Side-chain replacements in a minibinder against a bacterial cupin domain

The target, a bacterial cupin type-2 domain-containing protein, presents a surface of strands and loops on which aromatic and aliphatic groups lie among charges of both signs. A helical binder must cover the nonpolar patches without stranding a charge or placing like charges together. All structures and binding outcomes described here are computed; none has been measured.

Target sequence: MEIIKMDQLKGTERWEGITVKKILKNEDTQVMNLVLQPGDKVPEHSVPVNVFFYIVEGKGTLRIGDEKKVVEAKDIIPCTPNTKMSLQADQGEKFVVLNIKTPSL

Starting binder, 93 residues: SEEEKEEKEVLKAYKELMKLLLKKIKEDPENAEAYEGLFNLLFNMDDEEIKAMKGYLKVFKLVLEKIKADPVYAEELKNLKKLMKKIWKKVKQ

The two are predicted to dock like this:
């Protein structure tokens, strides 16, 4: 049995304030852990597969399509294929989410 | 070590490319489709895929720097993205 401990993974800073950790990737499932420093943003983008987010820690704002909502730890947010999405961490603390894609890209 | 130095150089080039891309998305909305397409590709790569793409990172950067001056480079970026998708599909098989 493999156990993946998010906090022990180093991840890679993709640009200032945004770190991505590969949690798992196989044909059926891709899981990324996104770590945003306070106030940092992942800009609008889309993917041609189903996505959902699980909020691990902190508080932030997700835009899914034309809807914008504040989300917090333990929230689950689905996103259908080809729907635009963006994320922004609140100023007060880091914002830690899982991004789950089915299938993998 | 030489491996660590190469990995640092590739990640540095990737971060420089991502920084430029984010700047272009913000400052040049008329070419948003081209920039967003490249962002979707690069952002969703894992570290091994980034290393495999080291030869293309410089080409993408050069194309990004020229898009506003000549719209032919927005089309070239689309063509490069399509080529990259074909290469990835073959590697995964």
């Amino acid at each position: 049995m493999e156990i993946i401990k998010m906090d022990q993974l180093k991840g890679t800073e993709r640009w200032e304030g945004i770190t991505v950790k590969k949690i798992l990737k196989n044909e059926d499932t891709q899981v990324m852990n996104l770590v945003l420093q306070p106030g940092d943003k992942v800009p609008e983008h889309s993917v041609p597969v189903n996505v959902f987010f699980y909020i691990v820690e902190g508080k932030g704002t997700l835009r899914i399509g034309d809807e914008k909502k504040v989300v917090e730890a333990k929230d689950i947010i689905p996103c259908t294929p080809n729907t635009k999405m963006s994320l922004q961490a609140d100023q007060g603390e880091k914002f830690v989410v899982l991004n789950i894609k089915t299938p993998s890209l | 070590s030489e491996e660590e130095k190469e990995e640092k150089e590739v990640l540095k080039a990737y971060k420089e490319l991502m920084k430029l891309l984010l700047k272009k998305i913000k400052e040049d909305p008329e070419n948003a489709e081209a920039y967003e397409g490249l962002f979707n590709l690069l952002f969703n790569m894992d570290d091994e895929e980034i290393k495999a793409m080291k030869g293309y990172l410089k080409v993408f950067k050069l194309v990004l720097e020229k898009i506003k001056a000549d719209p032919v480079y927005a089309e070239e970026l689309k063509n490069l993205k399509k080529l990259m998708k074909k290469i990835w599909k073959k590697v995964k098989q």

Each mutant is built from, and compared with, the current lead, initially the starting binder. Residues belong to the binder unless identified as the target's.

1. F39D/N40L alters neighbors in helix 2. Phe39 rests against target Trp15, Pro43 and His45, while Asn40 hydrogen-bonds to the backbone of target Ser46. The pair is predicted to destabilize the complex severely, and no reliable binding mode emerges. A carboxylate probably suits the nonpolar patch poorly, and leucine has no side-chain hydrogen bond to offer, but the two effects cannot be separated.

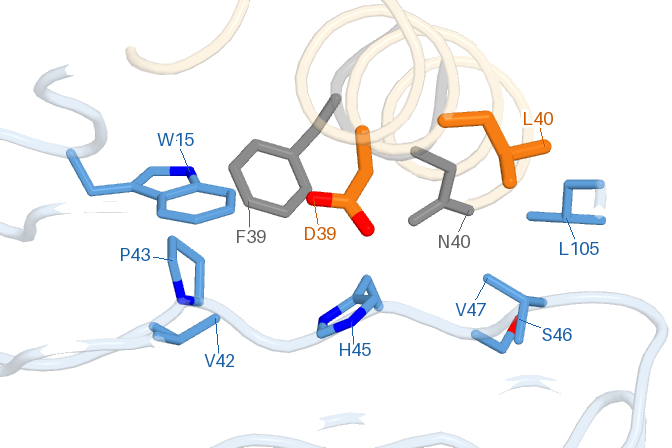
F39D/N40L near target Trp15, Pro43, His45 and Ser46, with old side chains gray, new ones orange and target residues blue. Here and below, any dashes link polar atoms that lie close in one sampled model; the description keeps to bonds found in a majority of the models.

2. L42K replaces a helix 2 leucine that only grazes target Arg14. The modelled interaction gets much weaker, with no dependable placement of the binder. So slight a contact hardly explains this; the lysine may be repelled by the arginine or may disturb the binder's own core.

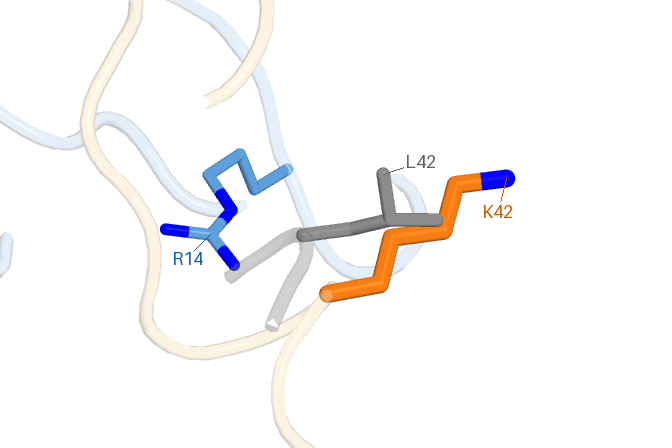
L42K beside target Arg14.

3. M45Y falls in the loop after helix 2, where Met45 hydrogen-bonds through its backbone to target Arg14. The mutant comes out behind in the prediction. Tyrosine keeps that bond, but Phe43 loses target Val20 and Met32, and Asn44 loses its backbone bond to target Gln30. The bulky ring may shift the neighboring residues.

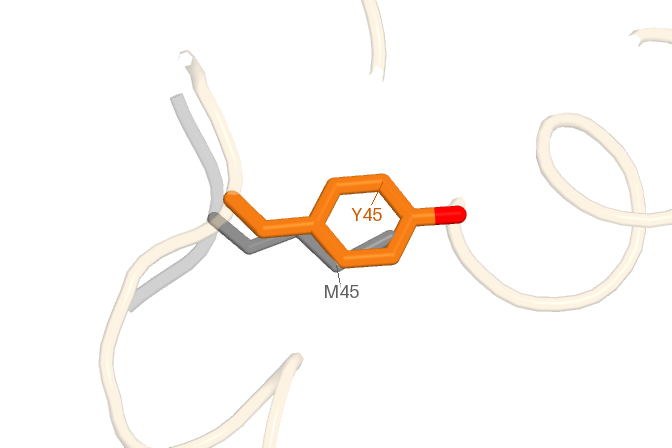
M45Y, with no target residue close enough to be drawn.

4. E36K/D46T changes two acidic residues. Glu36, in helix 2, pairs with target Lys84 but lies near the like-charged target Glu44; Asp46, in the loop, forms a salt bridge with target Lys22. The mutant is predicted to stabilize the complex and becomes the current lead. Lys36 now pairs with target Glu44, and Thr46 lies against target Lys22 and Met32, while several surrounding contacts shift. Turning repulsion into attraction is a plausible cause, although this mutant alone cannot apportion the gain.

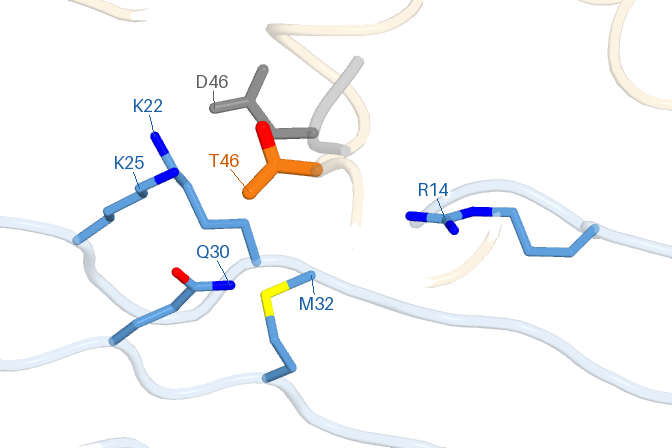
D46T among target Lys22, Lys25, Gln30 and Met32.

5. M18K replaces a helix 1 methionine that lies against target Trp15. The result is far inferior by the score, and the binder finds no trustworthy position. The indole probably needs a nonpolar neighbor here, since an ammonium group is costly to remove from water.

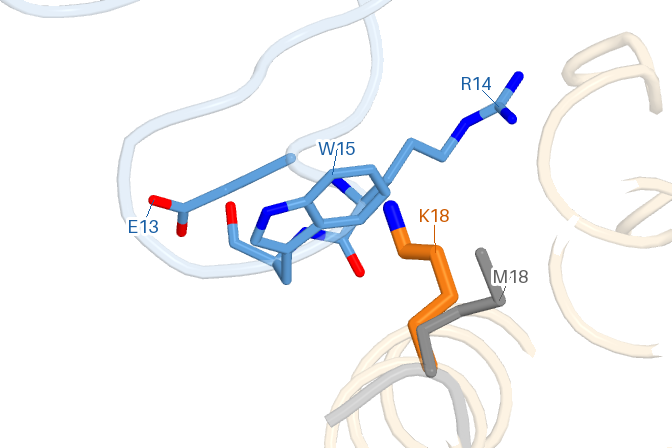
M18K, laid onto the earlier design's pose, with target Glu13, Arg14 and Trp15.

6. K36M/E49D acts on two salt bridges, from Lys36 to target Glu44 and from Glu49, in helix 3, to target Lys25. The mutant falls far behind in the prediction, without a credible docked structure. Methionine cannot form an ion pair and aspartate has a shorter reach, so either replacement, or both, could be responsible.

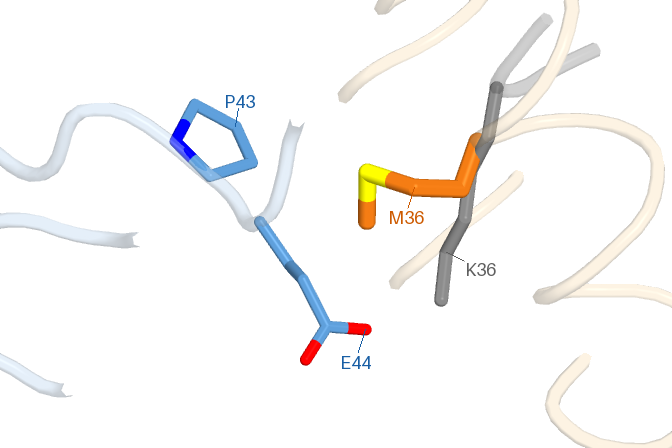
K36M near target Pro43 and Glu44.

7. T46W/D47K spans the start of helix 3. Thr46 touches target Lys22 and Met32; Asp47 contacts target Gly11, hydrogen-bonds to target Thr12 and pairs with target Arg14. The modelled interaction becomes far weaker, and the binding geometry is uncertain. Lysine would face the arginine with a like charge, and tryptophan may crowd the loop, though neither is tested alone.

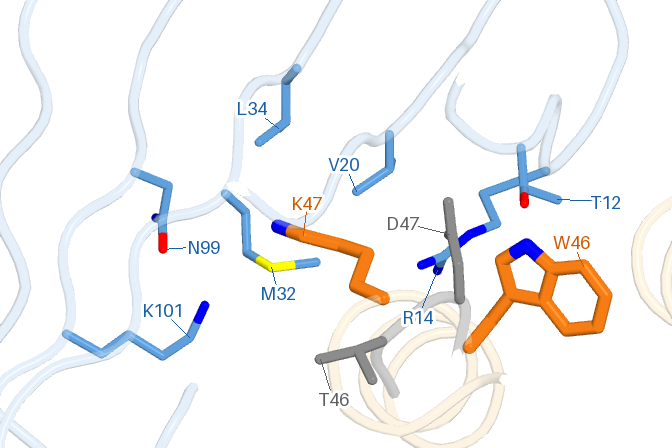
T46W/D47K, laid onto the earlier design's pose, near target Thr12, Arg14, Val20 and Met32.

8. F39T/I50V shrinks Phe39, which covers target Trp15 and Pro43, and Ile50, which leans on target Arg14 from helix 3. These replacements are predicted to destabilize the complex greatly, leaving no convincing arrangement. Lost nonpolar surface is the likely reason. The result agrees with mutant 1 in implicating the ring at position 39, but both carry a second replacement.

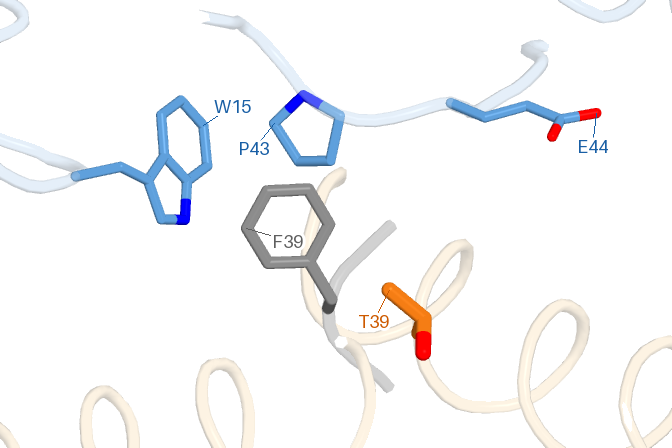
F39T beside target Trp15, Pro43 and Glu44.

9. T46D restores the original residue where threonine touches target Lys22 and Met32. The mutant comes out ahead in the prediction and is carried forward. Asp46 keeps both contacts and adds a salt bridge to target Lys25, suggesting that an acid suits these neighboring lysines. The current lead now differs from the start only by E36K, which can therefore be credited with the gain in mutant 4.

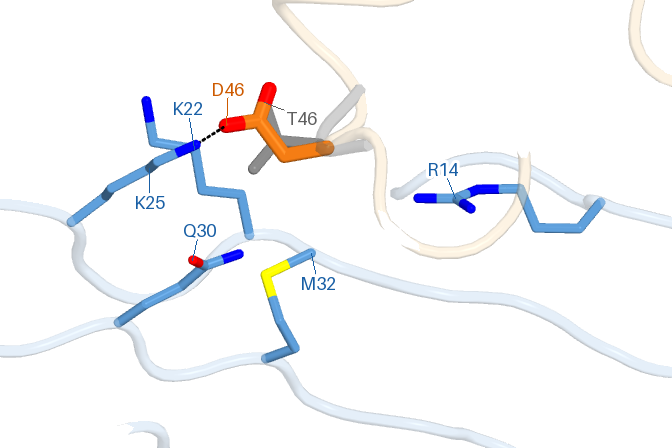
T46D among target Lys22, Lys25, Gln30 and Met32.

10. L22V/K54R shortens Leu22, which meets target Trp15 and Pro43 from helix 1, and replaces Lys54, a loop residue with no persistent target contact. The modelled interaction gets stronger, and both replacements enter the current lead. Val22 retains the same partners, and Arg54 makes no lasting contact. Elsewhere, Glu48 leaves target Lys22 and Glu33 approaches the like-charged target Glu44. These contacts do not explain the gain, which cannot be assigned to either replacement.

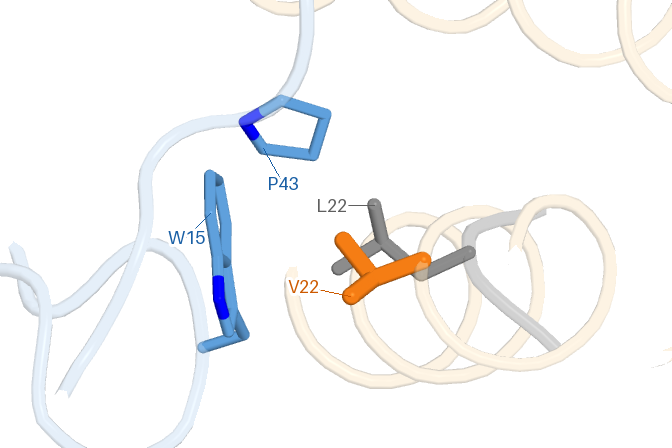
L22V against target Trp15 and Pro43.

11. F43L/L80F exchanges residue types between helices 2 and 5. Phe43 nestles among target Trp15, Val20, Val42 and His45, with a backbone hydrogen bond to target Arg14; Leu80 has no regular partner on the target. By the score, the mutant is markedly inferior. Leu43 keeps the hydrogen bond and the contacts with target Trp15 and His45 but misses both valines, and Lys19 loses target Glu16. Phe80 stays off the interface, so an underfilled pocket is the likelier cause.

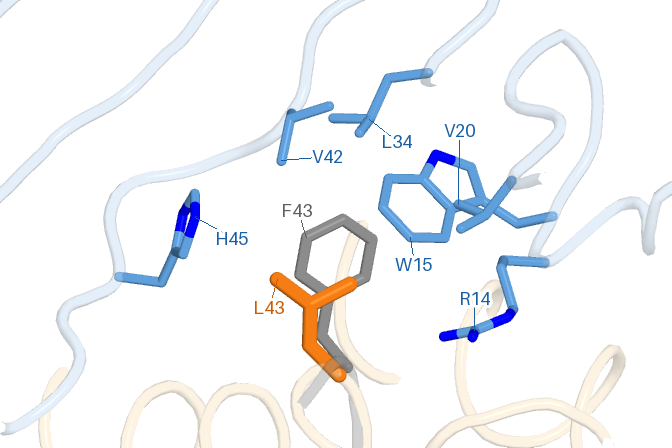
F43L among target Trp15, Val20, Val42 and His45.

12. N40S shortens Asn40, which touches target His45 and hydrogen-bonds to the backbone of target Ser46. The predicted stability is essentially unchanged, and the current lead is retained. Serine preserves both interactions, so a small polar side chain appears sufficient.

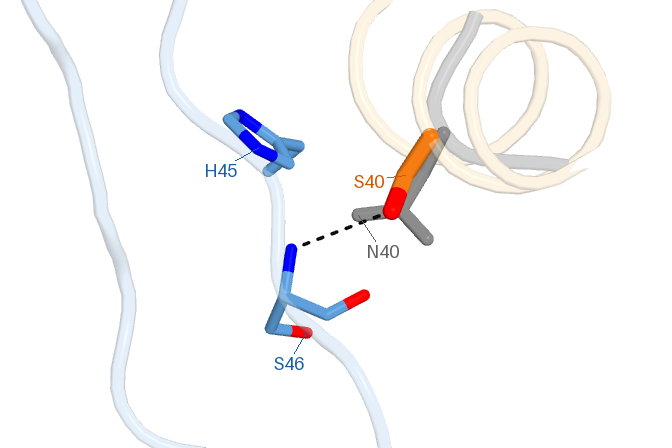
N40S beside target His45 and Ser46.

13. N40S/V72P combines that replacement with one at Val72, a loop residue lacking sustained target contact. The mutant comes out level in the prediction and is not adopted. Ser40 again keeps the asparagine's contacts, Pro72 acquires none, and Ile25 newly touches target Pro43 without evident benefit. The loop seems to tolerate proline.

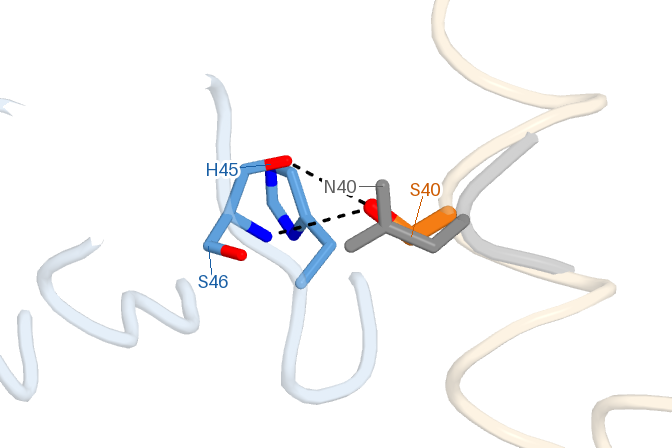
N40S, from the double mutant, with target His45 and Ser46.

14. F43L alone removes the ring that contacts target Trp15, Val20, Val42 and His45. The modelled interaction weakens sharply. Leucine again reaches only the tryptophan and histidine, the backbone bond to target Arg14 disappears this time, and Asp46 loses target Lys22. This replacement thus suffices for a loss like that of mutant 11, probably because leucine cannot span the pocket to the valines.

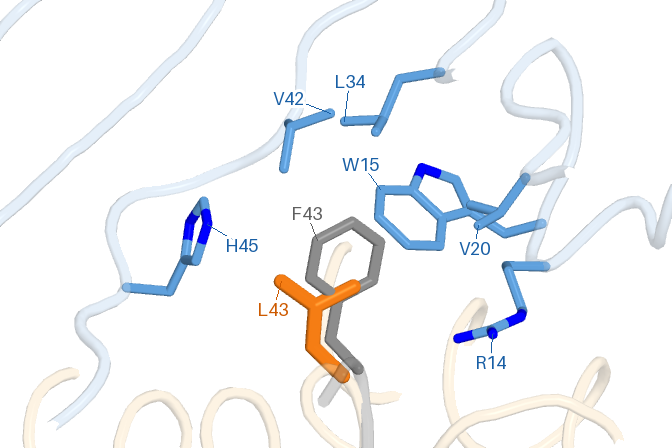
F43L with target Arg14, Trp15, Val20, Val42 and His45.

15. L62M replaces a helix 4 leucine that does not consistently touch the target. The mutant is equivalent by the score, and the current lead stands. Methionine also stays clear of the interface and presumably fills the same space in the binder.

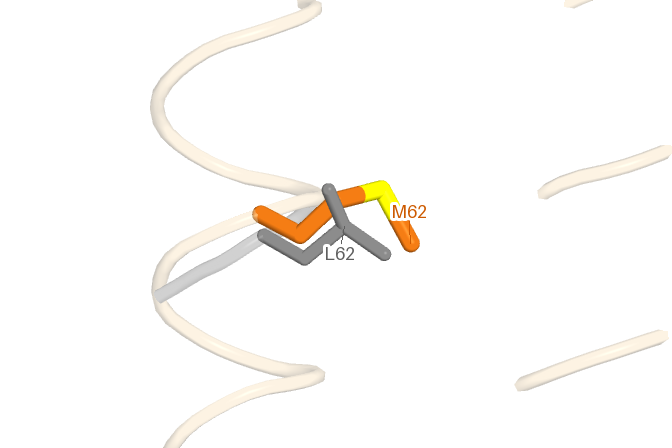
L62M, with no target residue near enough to be drawn.

16. L42Y/E48W enlarges two peripheral residues: Leu42 brushes target Arg14, and Glu48, in helix 3, makes marginal contact with target Lys22. The pair is predicted to destabilize the complex heavily, with no well-defined binding mode. The old contacts explain little. Crowding is possible, and mutant 2 suggests that position 42 is sensitive, but either ring could be at fault.

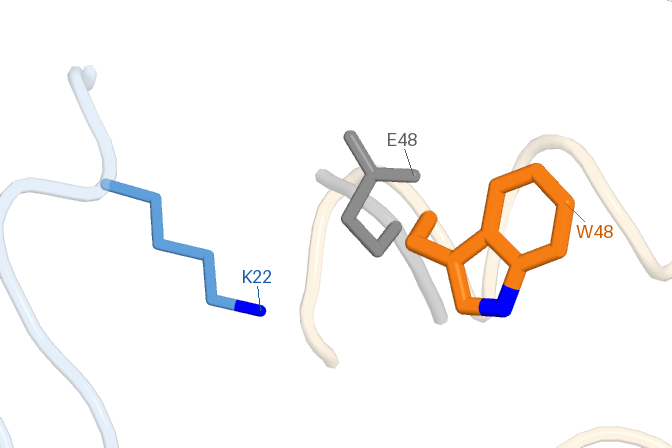
E48W beside target Lys22.

17. M18K/N44E replaces Met18, against target Trp15, and Asn44, which hydrogen-bonds to the backbone of target Ser46 and touches target Leu105. The mutant comes out far behind in the prediction, and its placement is unreliable. Because M18K alone has a similar effect, little can be inferred about Glu44.

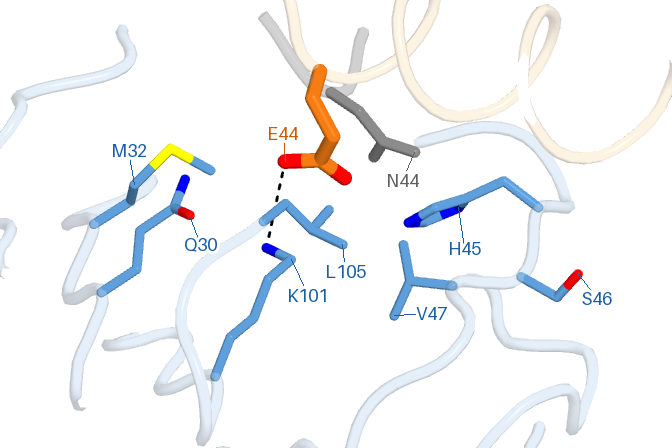
N44E near target His45, Ser46, Lys101 and Leu105.

The best design overall is mutant 10, which carries L22V/E36K/K54R relative to the start. It is far superior to the starting binder by the score, and its interface is predicted with confidence.

Final sequence: SEEEKEEKEVLKAYKELMKLLVKKIKEDPENAEAYKGLFNLLFNMDDEEIKAMRGYLKVFKLVLEKIKADPVYAEELKNLKKLMKKIWKKVKQ

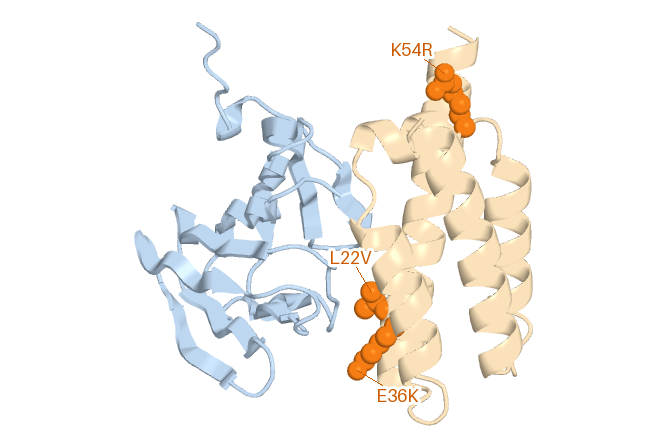
The whole final complex, with the target pale blue, the binder pale orange and side chains differing from the start as orange spheres.

The predictions favor a nonpolar cluster around target Trp15, formed by Met18, Val22, Phe39 and Phe43. The clearest preferences are for an uncharged residue at position 18 and for a ring at 43 that reaches target Val20 and Val42; the ring at 39 is supported only by double mutants. Around this cluster they favor complementary charges: lysine at 36 facing target Glu44, and aspartate at 46 near target Lys22 and Lys25. Asp47 and Glu49, paired with target Arg14 and Lys25, seem worth keeping, though neither is tested alone. Position 40 accepts asparagine or serine, each bonding to the backbone of target Ser46. The predictions disfavor lysine at 18 or 42, leucine at 43 and tyrosine at 45, while the replacements tried at the outlying positions 62 and 72 make little difference.